Q: The target is a bacterial cupin domain-containing protein.

Target sequence: MKHAHFPDVDGIDALALGLQGAEKMKVKLLSENSVCLELEPGGSSPDHNHEDKERLVVMSGAGEFKTHEGRRPLQPCDFIEFEADEQHQIINTGDEPLVLMCFRNQQ

Starting binder sequence: GKTVNMKKLLKEHFSPEEMALFEEEMDLGEFDGSDENMMKLAMAMAKVIKKNPKLLDKTFDFFMDFHDKAMAQ

Structure prediction before any mutation:
């Protein structure tokens, strides 16, 4: 059994989790299947791909996502799904923290 | 996994006024921990936070509680 209180969940620097290329990004573990990603202004995820689908929901802030097709804006309540092996990056182009929920592990 | 009575769980975390925000964005029935329900919940949370940014921490706390209950053996 696991129990946690979200205000007590410290963010882990993405680089400490092996996410090479991340800048000003922290990961807060929510569950076995989900994390909260927090990017400070100017921060970014790795520009990468991976075998699993990735689903994200923008909870707060603003930014952009980048793929081979270019950059697209991100706003609260946006849903994004990156396919397996699709190159992508999340970028905080704004002045406030960009907060996303991310579901990486499949049921 | 188990189903969770969403209306009951929301009452444990939110005031009646705050619950009304969730009622506008999702049906308050029985939810299991499927990927579909997790996504529905995440979308509702984002919409509630957009309407009341002060609720960010509470909505995440609520989500973690839901997941713990839905995944209990």
């Amino acid at each position: 059994m696991k129990h946690a209180h979200f205000p007590d969940v410290d963010g882990i620097d993405a680089l400490a989790l092996g996410l090479q290329g991340a800048e000003k990004m922290k990961v807060k573990l929510l569950s076995e299947n989900s994390v909260c990603l927090e990017l400070e202004p100017g921060g970014s995820s790795p520009d990468h791909n991976h075998e699993d689908k990735e689903r994200l929901v923008v909870m707060s802030g603003a930014g952009e996502f980048k793929t081979h097709e270019g950059r697209r804006p991100l706003q609260p309540c946006d849903f994004i799904e990156f396919e397996a092996d699709e190159q992508h990056q999340i970028i905080n182009t704004g002045d406030e923290p960009l907060v996303l929920m991310c579901f990486r592990n499949q049921q | 996994g188990k189903t969770v009575n969403m209306k009951k769980l929301l009452k444990e975390h939110f005031s009646p006024e705050e619950m009304a925000l969730f009622e506008e964005e999702m049906d308050l029935g029985e939810f299991d921990g499927s990927d579909e329900n997790m996504m529905k919940l995440a979308m509702a949370m984002a919409k509630v936070i957009k309407k009341n940014p002060k609720l960010l921490d509470k909505t995440f706390d609520f989500f973690m509680d839901f997941h713990d209950k839905a995944m209990a053996q």

A: All the structures and binding effects discussed here are computed predictions, not experimental measurements.

Q: The first trial makes M45T and D61S. In binder helix 3, Met45 rests against target Met59 and Met101. In helix 4, Asp61 touches target His5 and Phe6, hydrogen bonding to His5 and the Phe6 backbone. What happens?

A: The pair is predicted to be very damaging, so the starting design stays. No reliable bound arrangement emerges. Both new side chains may be too short to reach the old partners, but their effects cannot be separated.

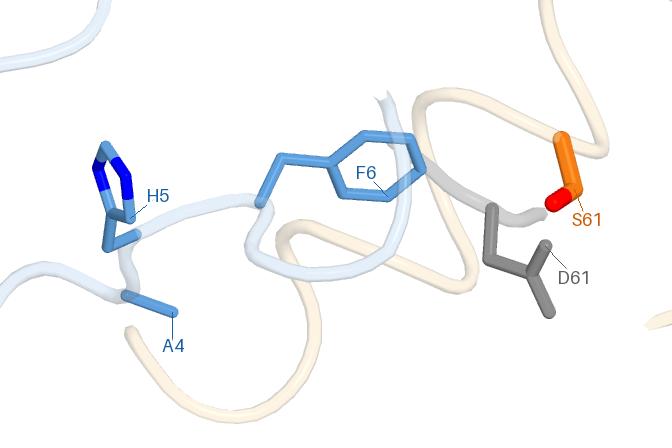
D61S beside target Ala4, His5 and Phe6, with the old side chain in gray, the new one in orange and target residues in blue. Only one of the repeated predictions is pictured each time, with dashes for its possible hydrogen bonds; only those that persist from model to model count as bonds in the text.

Q: What about M43F and F63L? Binder Met43, in helix 3, touches target Val57, while Phe63, in helix 4, lies against target Leu30, Met101 and Phe103.

A: This variant is predicted to bind more weakly than the start and is dropped. Its placement is uncertain. Leucine may cover the hydrophobic patch less fully, or the added ring at 43 may fit poorly.

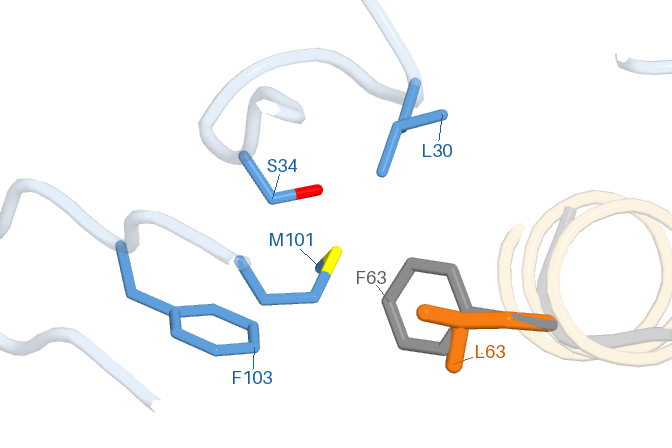
F63L with target Leu30, Ser34, Met101 and Phe103.

Q: Next come D35E and H67Q. Binder Asp35, in helix 3, only grazes target Arg55, Gln106 and Gln107, and His67, in helix 4, leans on target Ser31. How do they fare?

A: They are predicted to improve binding, and both enter the best design so far. Glu35, one carbon longer, forms a salt bridge with target Arg55. Gln67 keeps the contact with target Ser31 and adds a hydrogen bond to it. Either interaction, or both, could explain the gain.

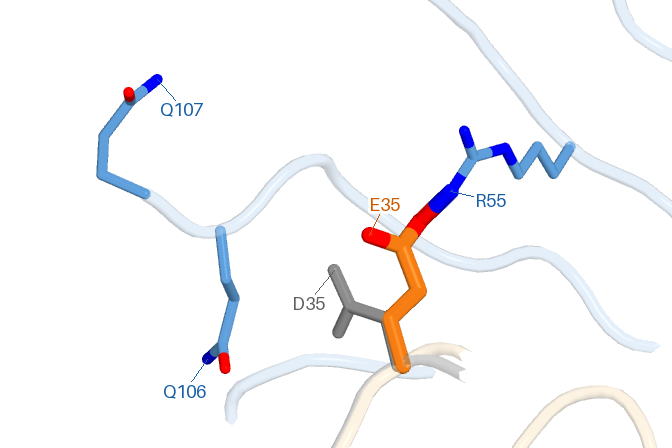
D35E with target Arg55, Gln106 and Gln107.

Q: F60L and D61Q are both in helix 4. Binder Phe60 sits among target Phe6, Leu30, Cys36, Met59 and Met101, and Asp61 hydrogen bonds to target His5 and the Phe6 backbone. What is the result?

A: The variant underperforms the best design so far in silico. Leu60 retains only target Phe6 and Met101, and Gln61 keeps the backbone hydrogen bond but loses the one to His5. Contacts also shift elsewhere. An underfilled hydrophobic site and the missing bond are both plausible causes.

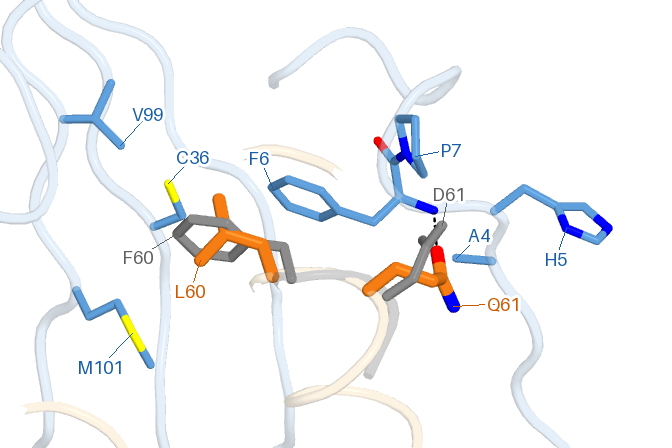
F60L and D61Q with target residues including His5, Phe6, Cys36 and Met101.

Q: Suppose M43F is paired with D68E. Binder Met43 touches target Val57, and Asp68, in helix 4, touches target Lys2.

A: That combination is computed to be strongly unfavorable. Phe43 meets target Phe79 instead of Val57, Glu68 touches target Met1 and Lys2 and hydrogen bonds to the Lys2 backbone, and binder Met64 loses target Val9. M43F has now appeared in two losing pairs, which casts suspicion on it without isolating it.

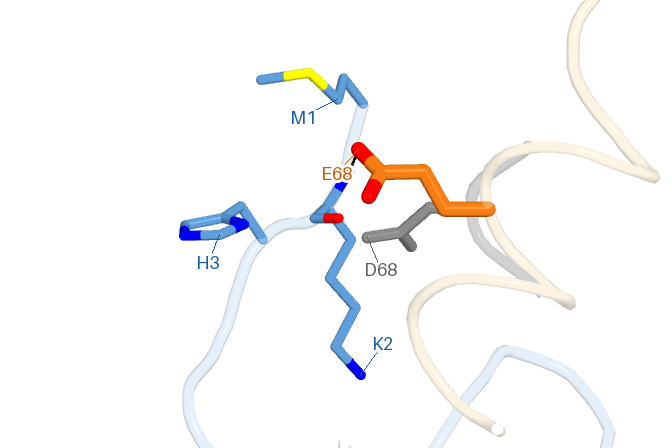
D68E with target Met1, Lys2 and His3.

Q: What do A46I and K50F do in helix 3? Binder Ala46 sits against target Met59 and Cys77, and binder Lys50 also reaches that cysteine.

A: They are predicted to impair binding severely, leaving no dependable model of the complex. An alanine already in contact with the target may have little room to grow into a branched isoleucine, though the ring at 50 could also be responsible.

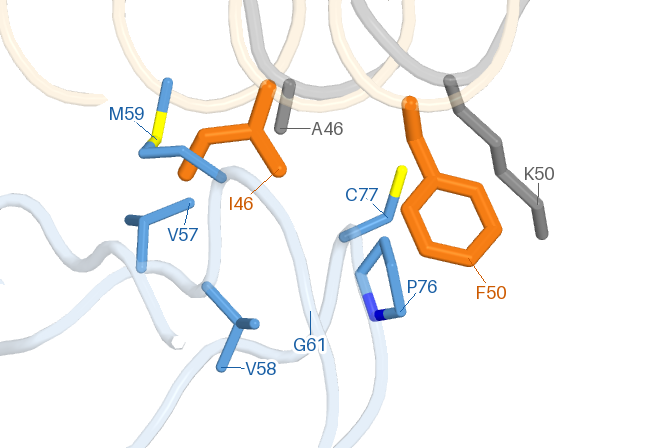
A46I and K50F laid onto the earlier design's pose, near target Val57, Met59, Pro76 and Cys77.

Q: And A46V with F60E? Binder Ala46 contacts target Met59 and Cys77, while Phe60 occupies the site lined by target Phe6, Leu30, Cys36, Met59 and Met101.

A: Binding is predicted to be far weaker, and the binder cannot be placed with confidence. Burying a carboxylate among nonpolar side chains is usually costly, so Glu60 is a likely cause. Valine may add crowding at 46.

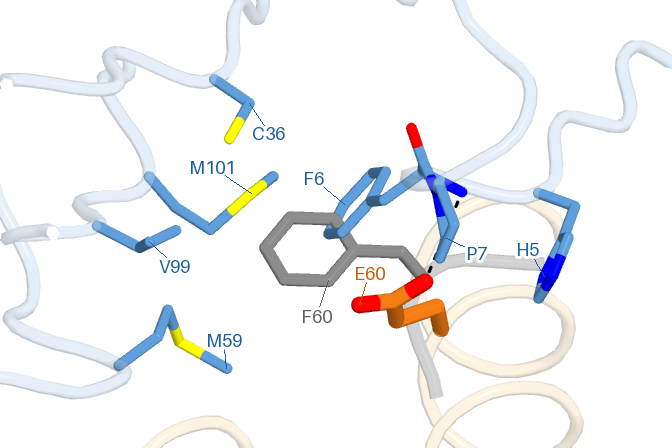
F60E with target residues including Phe6, Cys36, Met59 and Met101.

Q: The next trial makes D57E and D68Y in helix 4. Binder Asp57 touches target Pro7, and Asp68 touches target Lys2. Does anything shift?

A: The pair is predicted to be tolerated, with no clear gain, and is not carried forward. Glu57 adds contact with target Phe6. Tyr68 touches target Met1 and Lys2 and hydrogen bonds to the Lys2 backbone. These extra contacts seem to bring little net benefit.

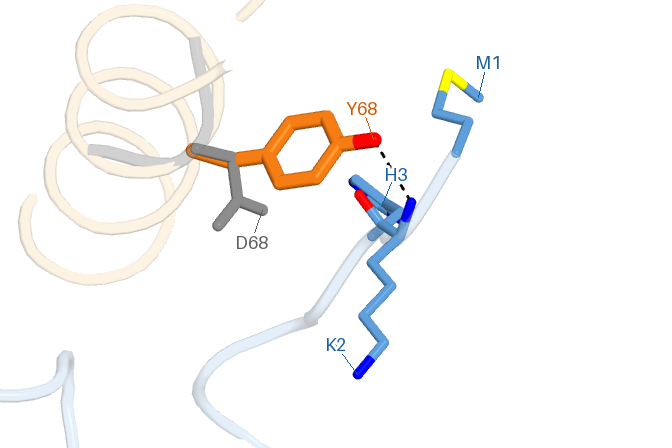
D68Y with target Met1, Lys2 and His3.

Q: What about E35T alone, replacing the binder glutamate that forms a salt bridge with target Arg55?

A: It is computed to be unfavorable. Thr35 only brushes target Arg55 and Asn105, probably because it is too short to replace the salt bridge with another substantial contact.

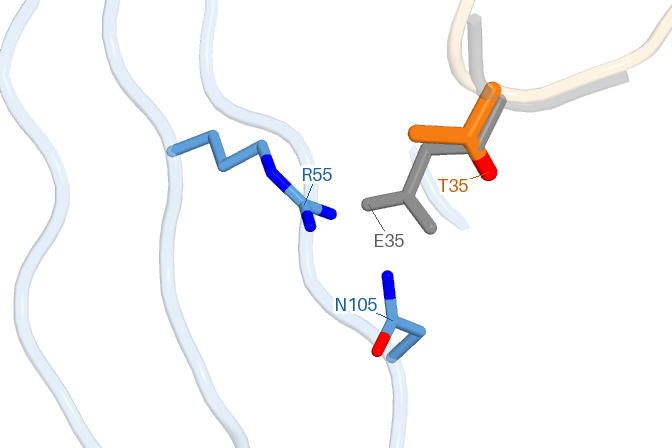
E35T with target Arg55 and Asn105.

Q: In helix 3, binder Ala42 lies against target Val57 and Phe103. How does A42L fare?

A: It is predicted to be highly damaging. Leu42 touches target Val57 and Met101 but not Phe103. Some contacts appear along helix 4, but binder Met39, Met45 and Ile49 lose target Phe103, Met101 and Met59, respectively. The larger side chain seems to wedge helix 3 away from the target's strands.

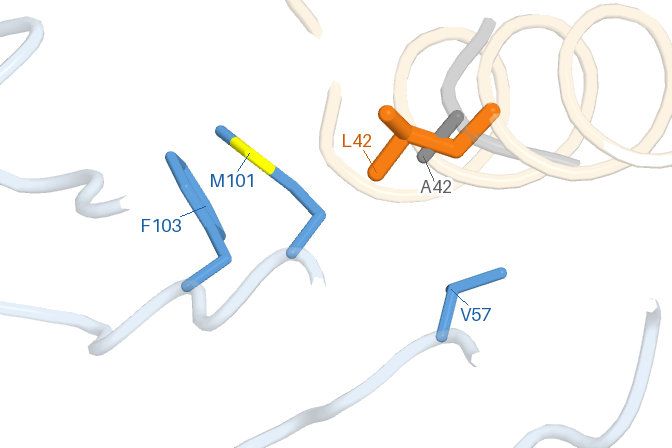
A42L with target Val57, Met101 and Phe103.

Q: E35M puts methionine in place of the binder glutamate paired with target Arg55. What follows?

A: The change is predicted to be tolerated, leaving binding about level, and Glu35 stays. Met35 lies against target Arg55, Phe103 and Gln106. Taken with the threonine result, this suggests that reach matters here, and that packing by a long neutral side chain can stand in for the salt bridge.

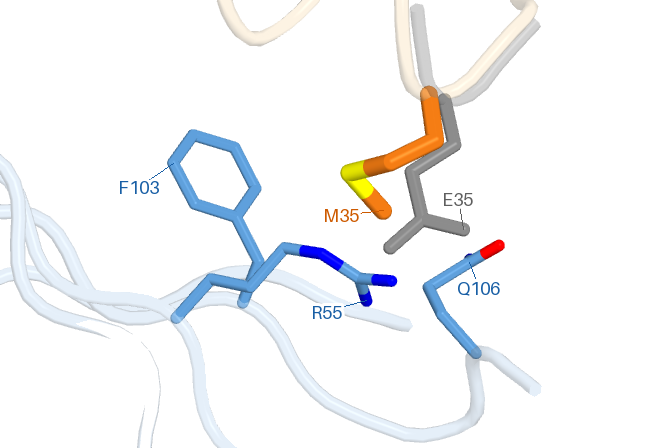
E35M with target Arg55, Phe103 and Gln106.

Q: Binder Met38, in helix 3, contacts target Phe103. What does M38S do?

A: It is predicted to be advantageous and joins the best design so far. Ser38 still touches target Phe103, while binder Met43 gains target Phe79 and binder Asp68 loses target Lys2. A smaller side chain may let the helix settle better, although the contacts offer no clear explanation.

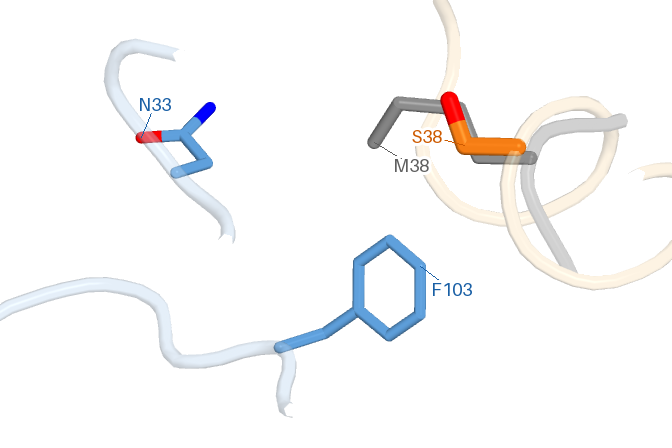
M38S with target Asn33 and Phe103.

Q: E12K reverses a charge in binder helix 1, where Glu12 has no lasting contact with the target. What is the effect?

A: Predicted binding is essentially unchanged, and the change is not kept. Lys12 makes no lasting contact either, which probably explains why its charge matters little.

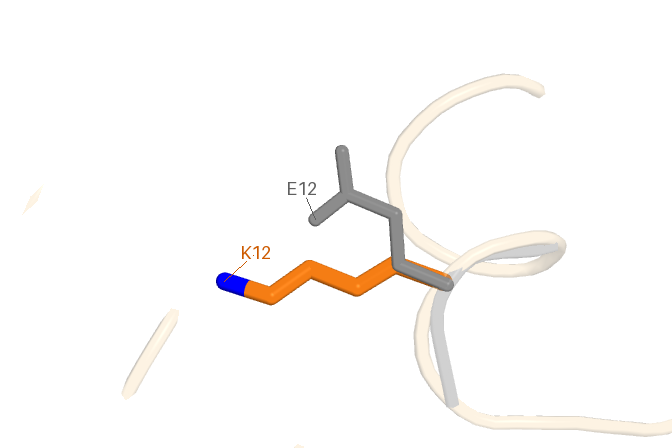
E12K, with no target residue close enough to be drawn.

Q: How about M64W? Binder Met64, in helix 4, nestles among target Phe6, Val9 and Leu30.

A: The variant is predicted to bind much more weakly, and its position on the target is unresolved. A rigid, bulky indole probably cannot fit a space to which flexible methionine adapts.

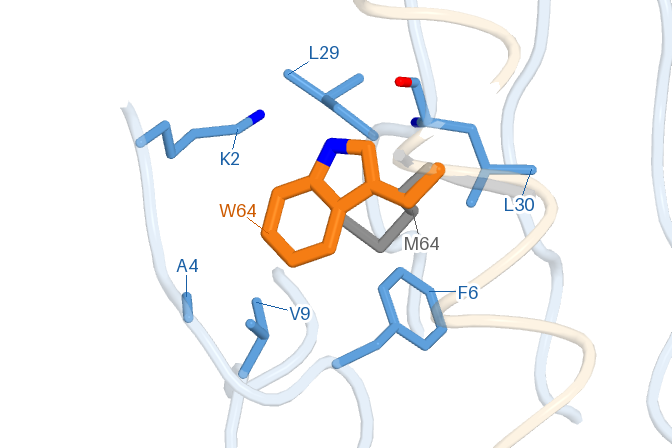
M64W with target residues including Phe6, Val9 and Leu30.

Q: Next are L10A in helix 1 and N37D in helix 3. Neither Leu10 nor Asn37 of the binder touches the target consistently. What comes of them?

A: This variant is predicted to bind more tightly, and both changes pass into the best design so far. Neither new residue makes steady contact, and binder Met43 and Lys50 lose target Phe79 and Cys77, respectively. The contacts do not explain the gain. An indirect effect on the binder's fold or charge is possible.

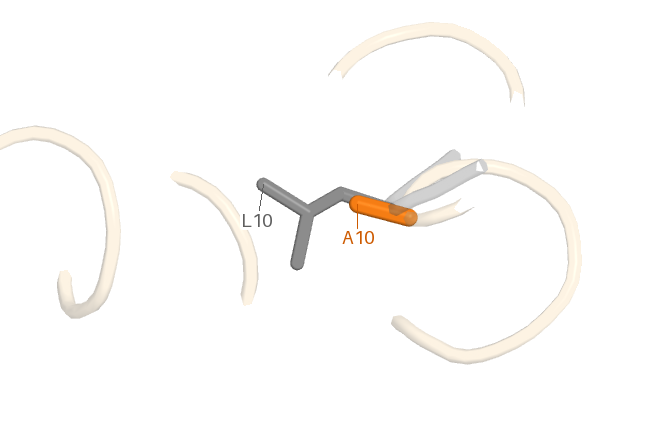
L10A, with no target residue near enough to be shown.

Q: What about E35S with D65H? Binder Glu35 lies against target Arg55 in a salt bridge, and Asp65, in helix 4, has no regular target partner.

A: Together they are computed to be very unfavorable. Ser35 hydrogen bonds to target Arg55, and His65 just skims target His3. A short serine may be a poor substitute for glutamate even with that bond, but His65 could share the blame.

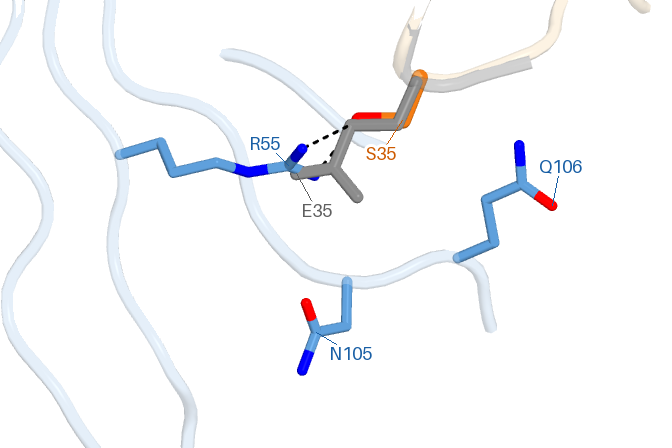
E35S with target Arg55, Asn105 and Gln106.

Q: Another trial combines A46Q and F63Y. Binder Ala46 touches target Met59 and Cys77, and Phe63 touches target Leu30, Ser34, Met101 and Phe103. How does it compare?

A: It underperforms the best design so far in silico. Gln46 adds contact with target Val57 and hydrogen bonds to the backbone of target Val58 and Asp78. Tyr63 hydrogen bonds to target Ser34 but loses Phe103. The new bonds may not repay the cost of stripping water from these polar groups.

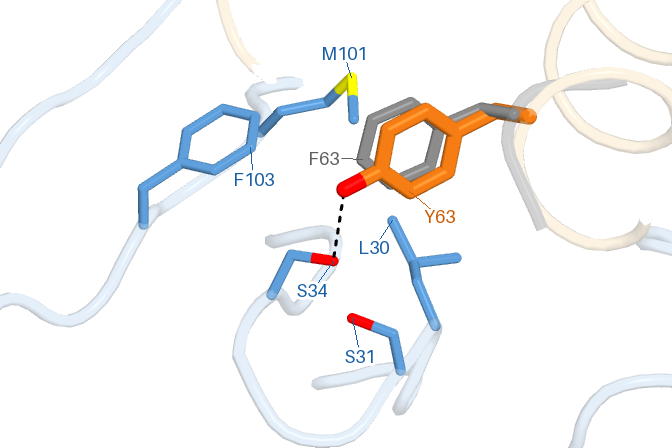
F63Y with target Leu30, Ser31, Ser34, Met101 and Phe103.

Q: And A42G with M45A? In helix 3, binder Ala42 touches target Phe103, and Met45 spans target Met59 and Met101.

A: These are predicted to impair binding greatly, with no trustworthy bound structure. Both remove hydrophobic surface, and glycine tends to destabilize helices, so packing and helix stability may both suffer.

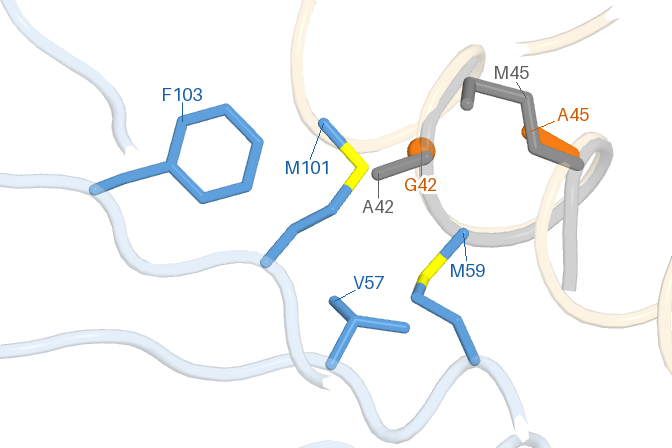
A42G and M45A laid onto the earlier design's pose, with target Val57, Met59, Met101 and Phe103.

Q: What happens with Q67N and D68E? Binder Gln67 touches and hydrogen bonds to target Ser31, and Asp68 is again in contact with target Lys2.

A: The pair is predicted to be damaging and is set aside. Asn67 still touches target Ser31 but loses the hydrogen bond, Glu68 hardly reaches target Lys2, and binder Lys50 regains target Cys77. Asparagine may be too short for that bond, though either change could contribute.

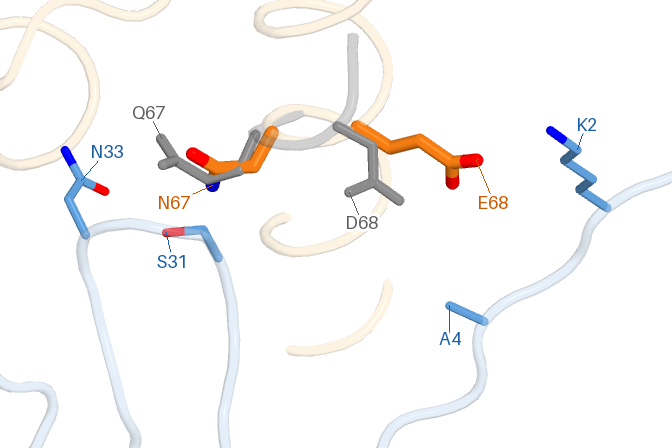
Q67N and D68E with target Lys2, Ala4, Ser31 and Asn33.

Q: Which design is best overall?

A: The one carrying L10A, D35E, N37D, M38S and H67Q. It is predicted to bind far more tightly than the start, and its interface is modelled with confidence.

Final sequence: GKTVNMKKLAKEHFSPEEMALFEEEMDLGEFDGSEEDSMKLAMAMAKVIKKNPKLLDKTFDFFMDFQDKAMAQ

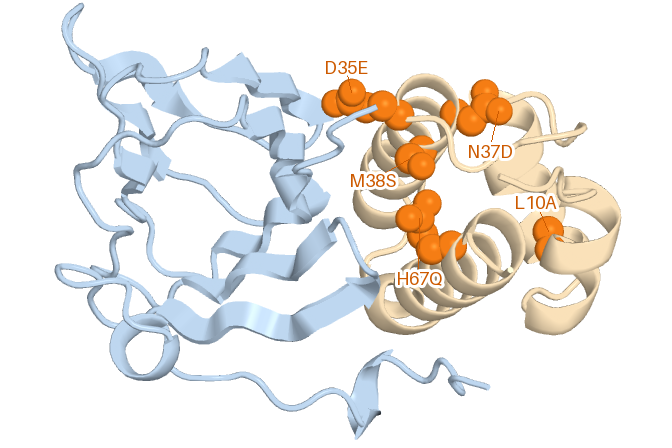
The whole final complex, with the target in pale blue, the binder in pale orange and side chains that differ from the start as orange spheres.

Q: So what does this target want from a binder?

A: The predictions favor a closely fitted hydrophobic face on helices 3 and 4. Binder Phe60, Phe63 and Met64 supply two aromatic rings and a flexible chain for the patch around target Phe6, Leu30 and Met101. Binder Met39, Met43, Met45 and Ile49 cover the strands around target Val57, Met59 and Phe103. Small residues are favored alongside them: alanine at 42 and 46, and serine at 38.

Around that face, the predictions favor side chains that reach their partners. Binder position 35 suits a long residue, glutamate or methionine, against target Arg55. Binder Asp61 hydrogen bonds to target His5 and the Phe6 backbone, and binder Gln67 to target Ser31. Binder Ala10 and Asp37 are favored as a pair, for unclear reasons.

The clearest things to avoid are added bulk at 42 or 64 and a short side chain at 35. Paired changes also argue, less directly, against enlarging 43 or 46, trimming 45, replacing the phenylalanines at 60 and 63, or giving up the hydrogen bonds at 61 and 67.